# A nanobody against a Rokubacteria luciferase domain-containing protein

The starting design is a nanobody that sits on its target, a luciferase domain-containing protein from unclassified Candidatus Rokubacteria, mainly through CDR2 and CDR3. Nothing here was measured: structures and binding effects are all computational predictions.

Target sequence: MAARLNEALGGWSGVRITPMFGRWGYFVGETLFACFPLKEKERDLWIRLSTDDQARALRGGRIRPHRRFARRGWVELDVEAPEDVSRALAWLRRAHALASRTARIDEHKEA

Starting nanobody: QVQLQESGGGLVQAGGSLTLSCAVSGLTSSHYAAGWFRQAPGKEREFVAAIDSLLDLTYYTDSVKGRFTISRDNAKNTVFLQMNSLKPEDTAVYYCAAVSFRRLGDTTKLETYNYWGQGTQVTVSS

Predicted starting complex, target first:
């Protein structure tokens, strides 16, 4: 599943994909917006969403609040099959948009 | 100027414990990864453990899993390595390393980290 995620996200504007801490990390600039396990038997995709998007995602019943960082907008989604990747991509696009806004703010603060 | 200073090394008997500390100063990045590498005599420097400043994700090399715990104290900008059940093969100079999230790559690779301490010796006697 990781290879499918990496192939899909690899073409998205400004996205950097790197292994970190036993996970694939998905960044725009210094903003981490998602990560996914490197190990084949692990399946929990972590996604950082805005407050509104997090609330919407959690209503669907397939997405759960992150075990430690839910108050920072993080959710967990299991990705075990190709159809799970397709569902995850919709939320990952929302997370990417949020991360892109955050990265632009951080760039201006550095100037 | 970013500076990393290790402390807590020493001589300990096999089965013993030590806590290493790494004081981090001058780092201006909002988020970073920090970790420990070690170098035994005649060997290349190798990854031990790492932690991030955003999610407190941790990662360990297989030979230390269950024995070593990496942690950090955000208020003091300090990273710790608690080493339990020490073995003679853990004998090495231990180096603290750090990198900003902007530059973060593979957390297990030496080239990922661009800030390094001078090292602290850990010697485990049998």
């Amino acid at each position: 599943m990781a290879a499918r995620l990496n192939e899909a996200l690899g073409g998205w504007s400004g996205v950097r994909i790197t292994p970190m801490f036993g996970r694939w990390g998905y960044f725009v600039g210094e903003t981490l917006f998602a990560c996914f396990p490197l190990k084949e038997k692990e399946r929990d995709l972590w996604i950082r969403l805005s407050t509104d998007d997090q609330a919407r995602a959690l209503r669907g019943g397939r997405i759960r609040p992150h075990r430690r960082f839910a108050r920072r907008g993080w959710v967990e989604l299991d990705v075990e099959a190709p159809e799970d990747v397709s569902r995850a991509l919709a939320w990952l696009r929302r997370a990417h948009a949020l991360a892109s806004r955050t990265a632009r703010i951080d760039e201006h603060k550095e100037a | 100027q970013v500076q990393l200073q290790e402390s807590g090394g020493g001589l300990v008997q096999a089965g013993g414990s030590l806590t290493l500390s790494c004081a981090v100063s001058g780092l201006t990045s909002s988020h970073y990864a920090a970790g420990w590498f070690r170098q035994a005599p005649g060997k290349e420097r190798e990854f031990v453990a790492a932690i991030d400043s955003l999610l407190d994700l941790t990662y360990y090399t297989d030979s230390v899993k269950g024995r070593f715990t990496i942690s950090r104290d955000n208020a003091k900008n300090t990273v710790f390595l608690q080493m339990n059940s020490l073995k003679p093969e853990d004998t090495a100079v231990y180096y603290c390393a750090a990198v900003s999230f902007r530059r973060l790559g593979d957390t297990t690779k030496l080239e990922t980290y661009n800030y390094w301490g001078q090292g602290t010796q850990v010697t485990v006697s049998s």

Numbering is sequential along each chain, not by an antibody scheme. The binder's Ala33, Ala50, Asp52, Leu57, Tyr59 and Thr107 surround target Phe21. CDR2 also reaches an aromatic patch formed by target Trp46, Phe69 and Trp74, while the CDR3 backbone hydrogen-bonds to target Arg16. Every substitution below is in the binder, and each mutant is compared with the working design, the best so far.

## CDR1 and the aromatic patch

The first mutant changes Ser30 to Arg in CDR1, where the serine only grazes target Glu30. The modelled interaction gets stronger, and this becomes the working design. Arg30 forms a salt bridge with target Asp106, so a long, positive side chain probably helps by reaching acidic surface that serine cannot. Meanwhile, target Arg68 loses its salt bridge with binder Asp56 and gains a backbone hydrogen bond with binder Leu55.

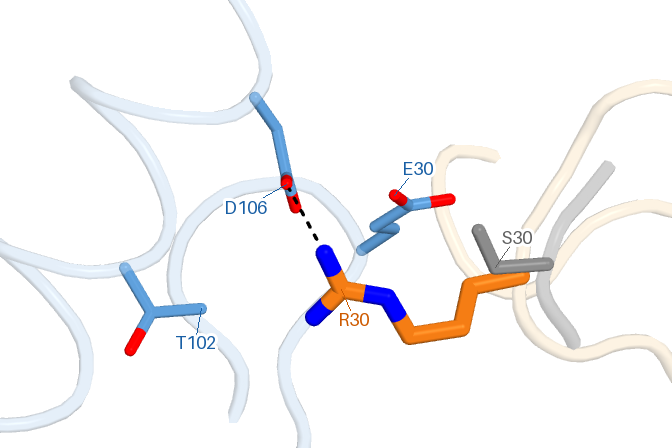
Ser30 to Arg near target Glu30, Thr102 and Asp106, with the old side chain gray, the new one orange and target residues blue. The close-ups each come from a single predicted structure, whose polar contacts are dashed; the text follows the consensus of the predictions, so the two can differ.

Leu55 to Phe alters the CDR2 residue lying against target Trp46, Phe69 and Trp74. The modelled interaction is about the same, so leucine stays. The ring adds contact with target Leu32 and binder Arg30 picks up target Glu30, but binder Leu54 loses its backbone hydrogen bond to target Arg72. The gains and loss may cancel.

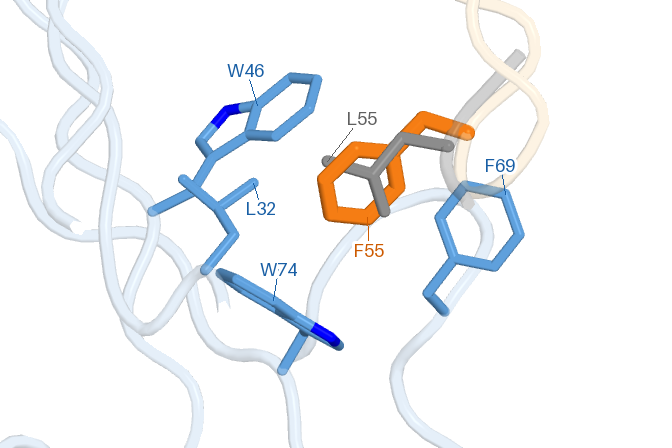
Leu55 to Phe among target Leu32, Trp46, Phe69 and Trp74.

Next, Arg30 to Tyr accompanies Leu104 to Ile. The arginine pairs with target Asp106, while the CDR3 leucine touches target Met20 and backbone-bonds to target Arg16. The modelled interaction gets much weaker, with no reliable placement of the binder. Losing the positive charge is a plausible cause, though this pair cannot separate the two effects.

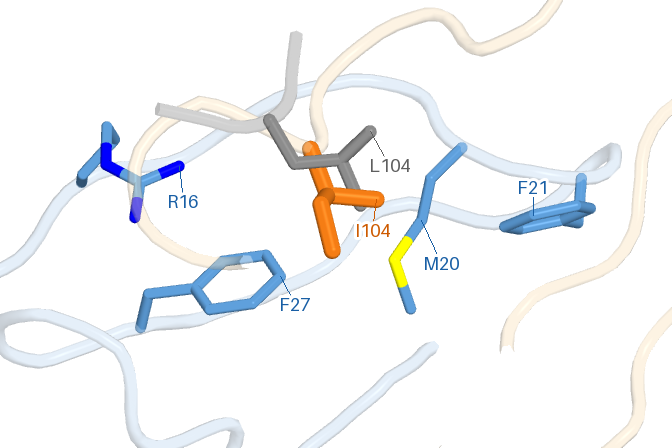
Leu104 to Ile, overlaid on the earlier pose, with target Arg16, Met20, Phe21 and Phe27.

Another mutant combines Leu54 to Tyr, Leu55 to Met and Asp106 to Glu. Leu54 touches target Leu32 and backbone-bonds to target Arg72, Leu55 occupies the aromatic patch, and the binder's Asp106 rests on target Pro19. The modelled interaction becomes much stronger, and all three are carried forward.

Tyr54 keeps the backbone bond, lies against target Arg72 and Trp74, and hydrogen-bonds to that tryptophan. Met55 and Glu106 retain their predecessors' contacts, while binder Thr107 lets go of target Met20. Tyrosine's ring and hydroxyl suggest an explanation, but the gain belongs to the three together.

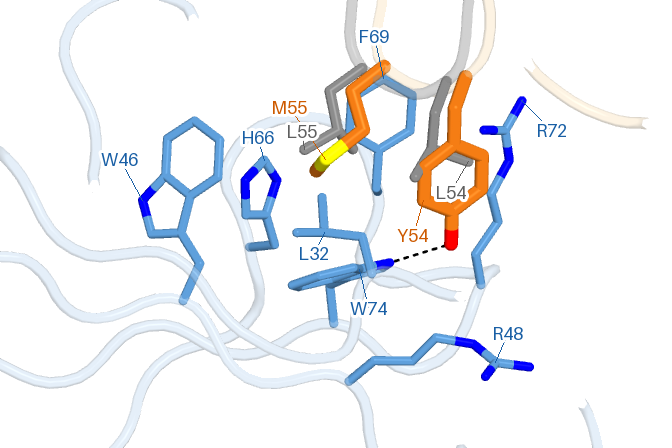
Leu54 to Tyr and Leu55 to Met, with target Leu32, Trp46, Phe69, Arg72 and Trp74.

Tyr54 to Phe and Met55 to Leu revisit those CDR2 contacts, together with Phe101 to Trp, whose original ring meets target Phe27 and Glu30. The result is a much weaker modelled interaction. Phe54 leaves target Arg72 and Trp74 for Phe27 and Leu32, Leu55 stays in the patch, and Trp101 trades target Phe27 for Arg16 and Gly29. Binder Arg102 also loses its backbone bond to target Arg16, and binder Glu106 leaves target Pro19. The missing hydroxyl and the larger ring could both disturb the fit.

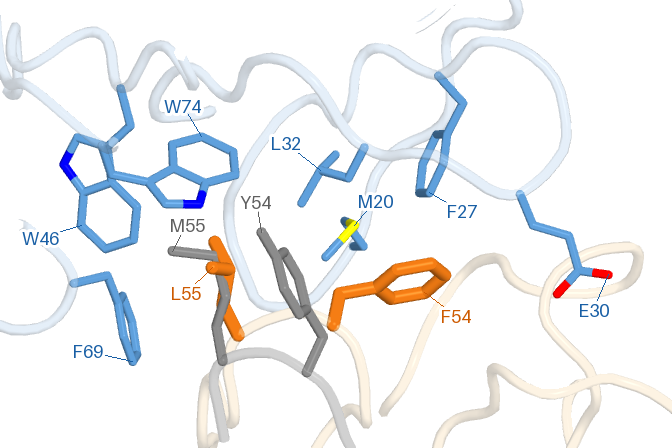
Tyr54 to Phe and Met55 to Leu, with target Phe27, Leu32, Trp46, Phe69 and Trp74.

## Around target Phe21 and Arg16

Ala50 to Leu, Gly105 to Leu and Thr107 to Val come together. Ala50 and Thr107 flank target Phe21, the threonine also hydrogen-bonding to its backbone, and Gly105 skims target Thr18, Pro19 and Met20. The modelled interaction weakens sharply, and no dependable pose emerges. The leucines may crowd a close fit, and valine lacks threonine's hydrogen-bonding hydroxyl.

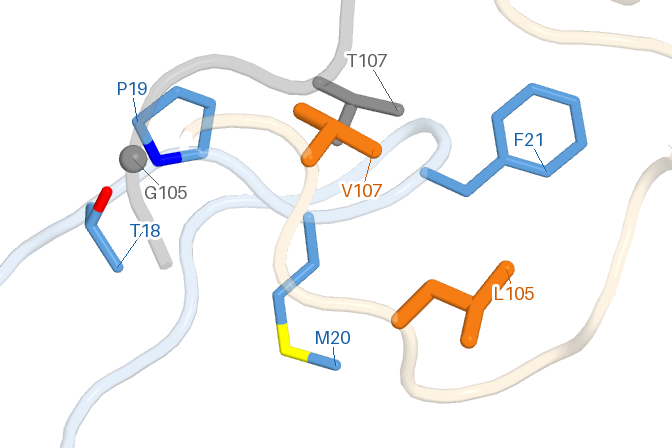
Gly105 to Leu and Thr107 to Val beside target Thr18, Pro19, Met20 and Phe21.

Arg103 to Lys, at a residue just brushing target Arg16, is paired with Gly105 to Ile at the same lightly touching glycine. Here the modelled interaction is far weaker, again without a trustworthy pose. Lysine preserves the charge, so I suspect the bulky, branched isoleucine, though neither is tested alone.

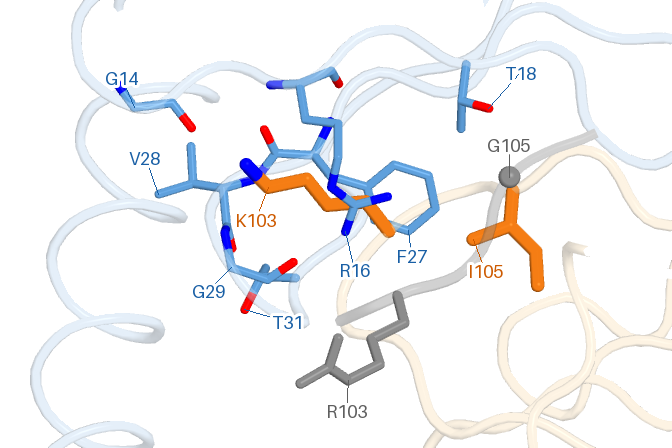
Arg103 to Lys and Gly105 to Ile, overlaid on the earlier pose, near target Arg16, Thr18 and Phe27.

Arg30 to Ser comes with Arg103 to Gly. Arg30 now has a backbone bond to target Glu30 besides its salt bridge to target Asp106, whereas Arg103 hardly meets the target. The modelled interaction gets much weaker and the binder's position is uncertain. Serine gives up the salt bridge, but the starting design docks with serine there, so glycine may also loosen CDR3.

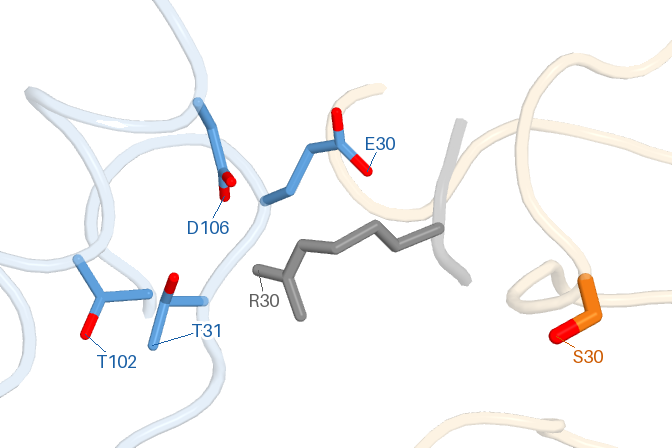
Arg30 to Ser, overlaid on the earlier pose, with target Glu30, Thr31, Thr102 and Asp106.

## The CDR2 tip and the CDR3 strand contact

Tyr54 to Gln singles out the residue lying against target Arg72 and Trp74. The modelled interaction gets weaker. Gln54 retains only the backbone bond to target Arg72, and a new hydrogen bond from binder Ser29 to target Glu30 does not compensate. Polarity alone seems insufficient here without tyrosine's flat ring.

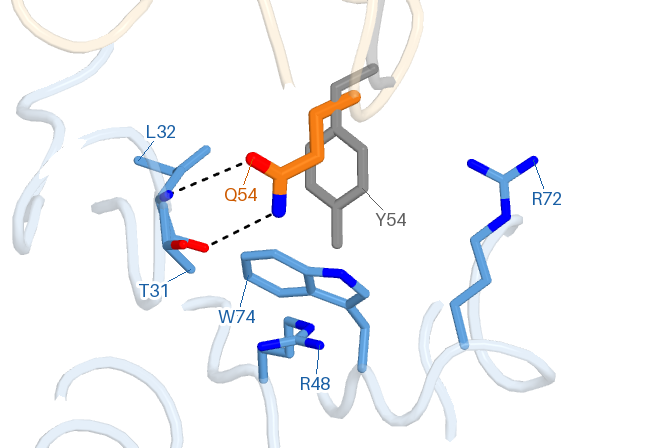
Tyr54 to Gln near target Leu32, Arg48, Arg72 and Trp74.

The next mutant carries Arg30 to Leu, Leu57 to Tyr and Leu104 to Val. The old residues meet target Glu30 and Asp106, Phe21 and Trp46, and Arg16 and Met20, respectively. A large weakening of the modelled interaction follows, with no credible pose. Lost charge, crowding at binder position 57 and shorter reach at 104 are all possible causes.

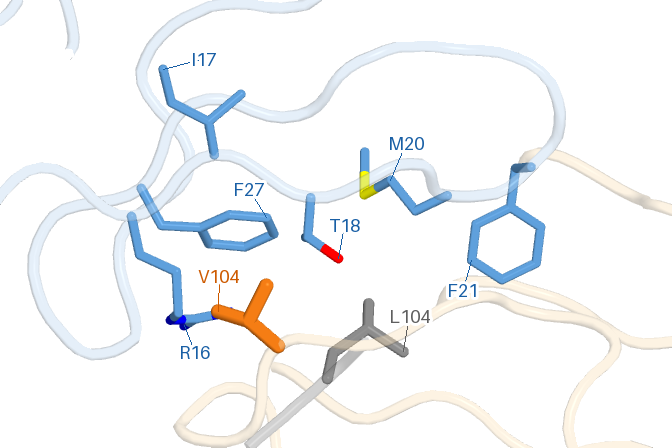
Leu104 to Val, overlaid on the earlier pose, with target Arg16, Met20, Phe21 and Phe27.

Leu104 to Ile returns, now with Gly105 to Ser, at the pair lying along the target strand that runs from Arg16 to Met20. The modelled interaction gets stronger, and both join the working design. Ile104 keeps the old contacts and adds target Phe27. Ser105 still touches only lightly, but binder Glu106 gains a backbone-to-backbone hydrogen bond with target Pro19.

The pair may seat the loop better, with serine fitting where larger residues apparently do not. Isoleucine is tolerated here, which points toward Arg30 to Tyr as the trouble in the earlier pairing.

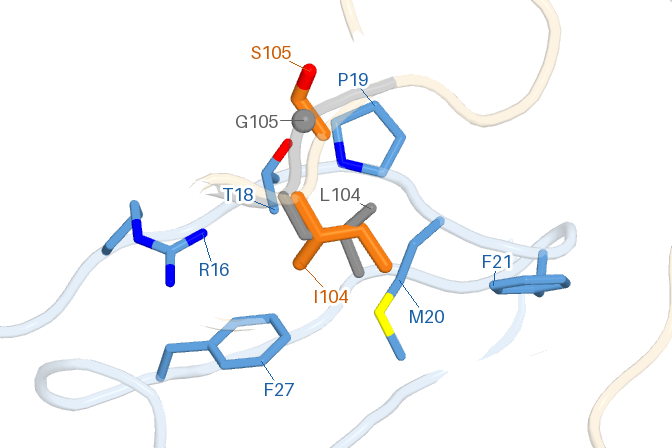
Leu104 to Ile and Gly105 to Ser, with target Arg16, Thr18, Pro19, Met20 and Phe27.

## The edges of the interface

Asp56 to Thr changes a CDR2 residue that now makes only glancing contact with target Arg68. The modelled interaction gets much weaker, leaving no reliable pose. So faint a contact does not explain this. Aspartate may shape the loop or offer longer-range attraction to the target's arginines.

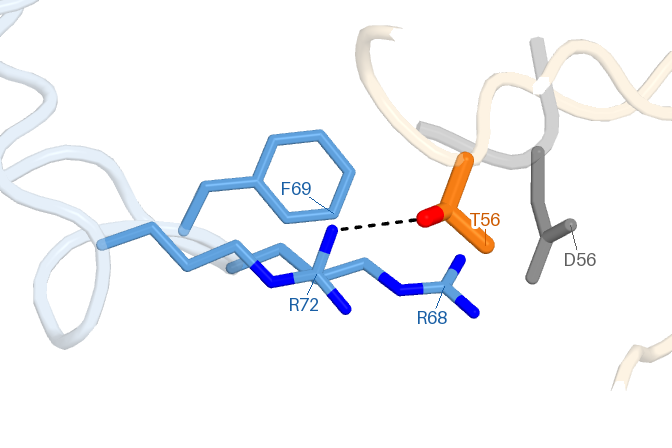
Asp56 to Thr near target Arg68, Phe69 and Arg72.

Tyr59 to Phe removes the hydroxyl from a ring resting on target Phe21 and Gly22. The modelled interaction is essentially unchanged, and tyrosine stays. Phenylalanine makes the same contacts, suggesting that the ring does the work.

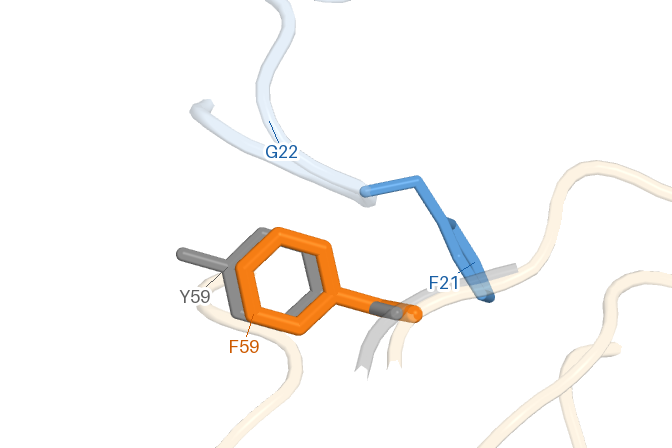
Tyr59 to Phe against target Phe21 and Gly22.

Ile51 to Thr affects a CDR2 residue that scarcely reaches target Phe21. The modelled interaction holds about level, so isoleucine remains. Threonine is equally peripheral, and its similar branched shape may make it an easy replacement.

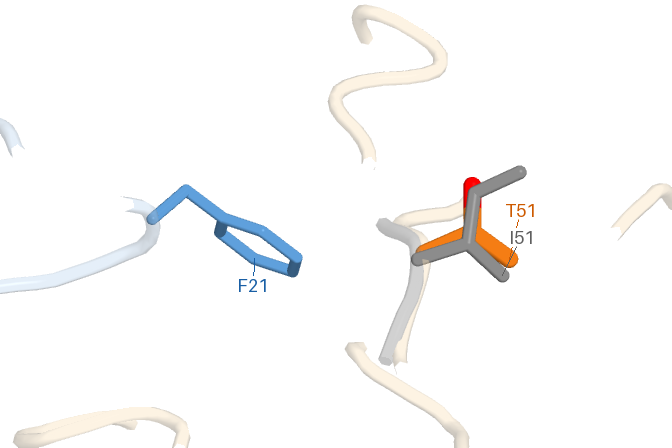
Ile51 to Thr beside target Phe21.

Ser29 to Trp, Ile51 to Asp and Thr107 to Ser are combined next. Ser29 and Ile51 graze target Glu30 and Phe21, respectively, while Thr107 touches Phe21 and bonds to its backbone. The modelled interaction turns much weaker. Trp29 finds no stable partner, Asp51 stays peripheral and Ser107 keeps threonine's contacts, but binder Tyr54 loses its hydrogen bond to target Trp74. Added bulk or charge might distort the loops indirectly.

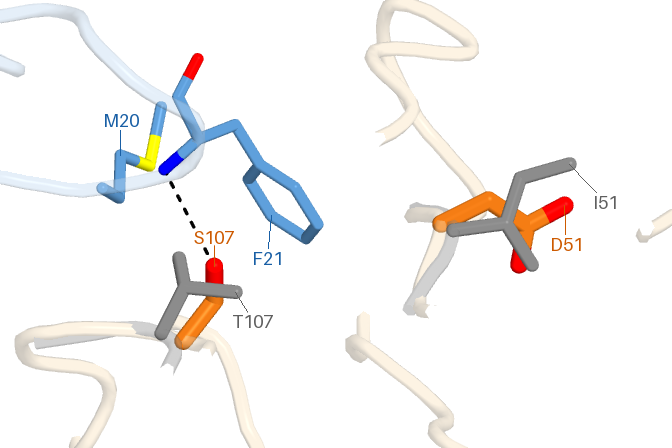
Ile51 to Asp and Thr107 to Ser near target Met20 and Phe21.

## Across the three loops

Arg30 to Ser, Tyr54 to Phe and Phe101 to Leu replace residues engaging target Glu30 and Asp106, Arg72 and Trp74, and Phe27 and Glu30, respectively. The modelled interaction is much weaker. Ser30 has no lasting contact, Phe54 shifts toward target Leu32, and Leu101 keeps only its backbone bond to target Arg16. Binder His31, Met55 and Ile104 pick up target Glu30, Leu32 and Phe21 in turn, apparently too little to offset the losses.

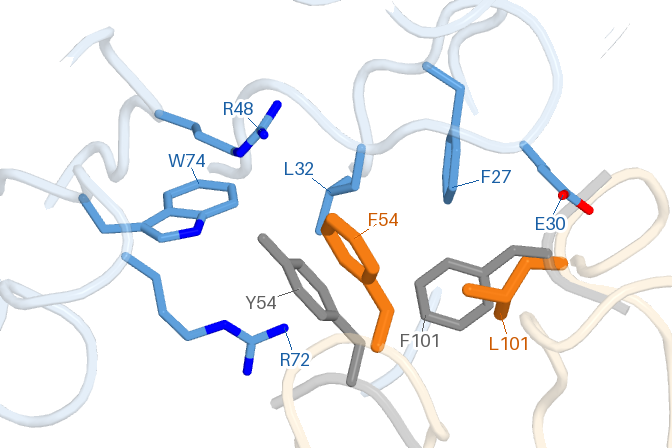
Tyr54 to Phe and Phe101 to Leu, with target Phe27, Glu30, Leu32, Arg72 and Trp74.

## What this target wants

The best design carries Ser30 to Arg, Leu54 to Tyr, Leu55 to Met, Leu104 to Ile, Gly105 to Ser and Asp106 to Glu. Its modelled interaction is much stronger than the starting design's, and the interface is confidently predicted.

Final nanobody: QVQLQESGGGLVQAGGSLTLSCAVSGLTSRHYAAGWFRQAPGKEREFVAAIDSYMDLTYYTDSVKGRFTISRDNAKNTVFLQMNSLKPEDTAVYYCAAVSFRRISETTKLETYNYWGQGTQVTVSS

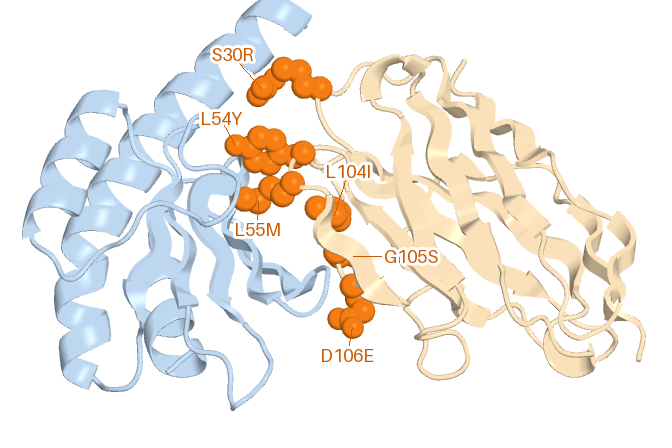
The final complex, with the target pale blue, the binder pale orange and side chains that differ from the start as orange spheres.

The predictions favor arginine at binder position 30, facing target Glu30 and Asp106, and tyrosine at 54, against target Arg72 and Trp74. Position 55 suits a hydrophobic side chain for the aromatic patch. Target Phe21 stays enclosed by binder Ala33, Ala50, Asp52, Leu57, Thr107 and a ring at 59, either tyrosine or phenylalanine.

In CDR3, they favor Phe101 and Ile104 against target Phe27, a small residue at 105, and intact backbone bonds to target Arg16 and Pro19. Avoid replacing binder Tyr54 with glutamine or Asp56 with threonine, even though the aspartate hardly touches the target. Bulk at 105 and loss of Arg30 also look unfavorable, although those warnings come from combined substitutions.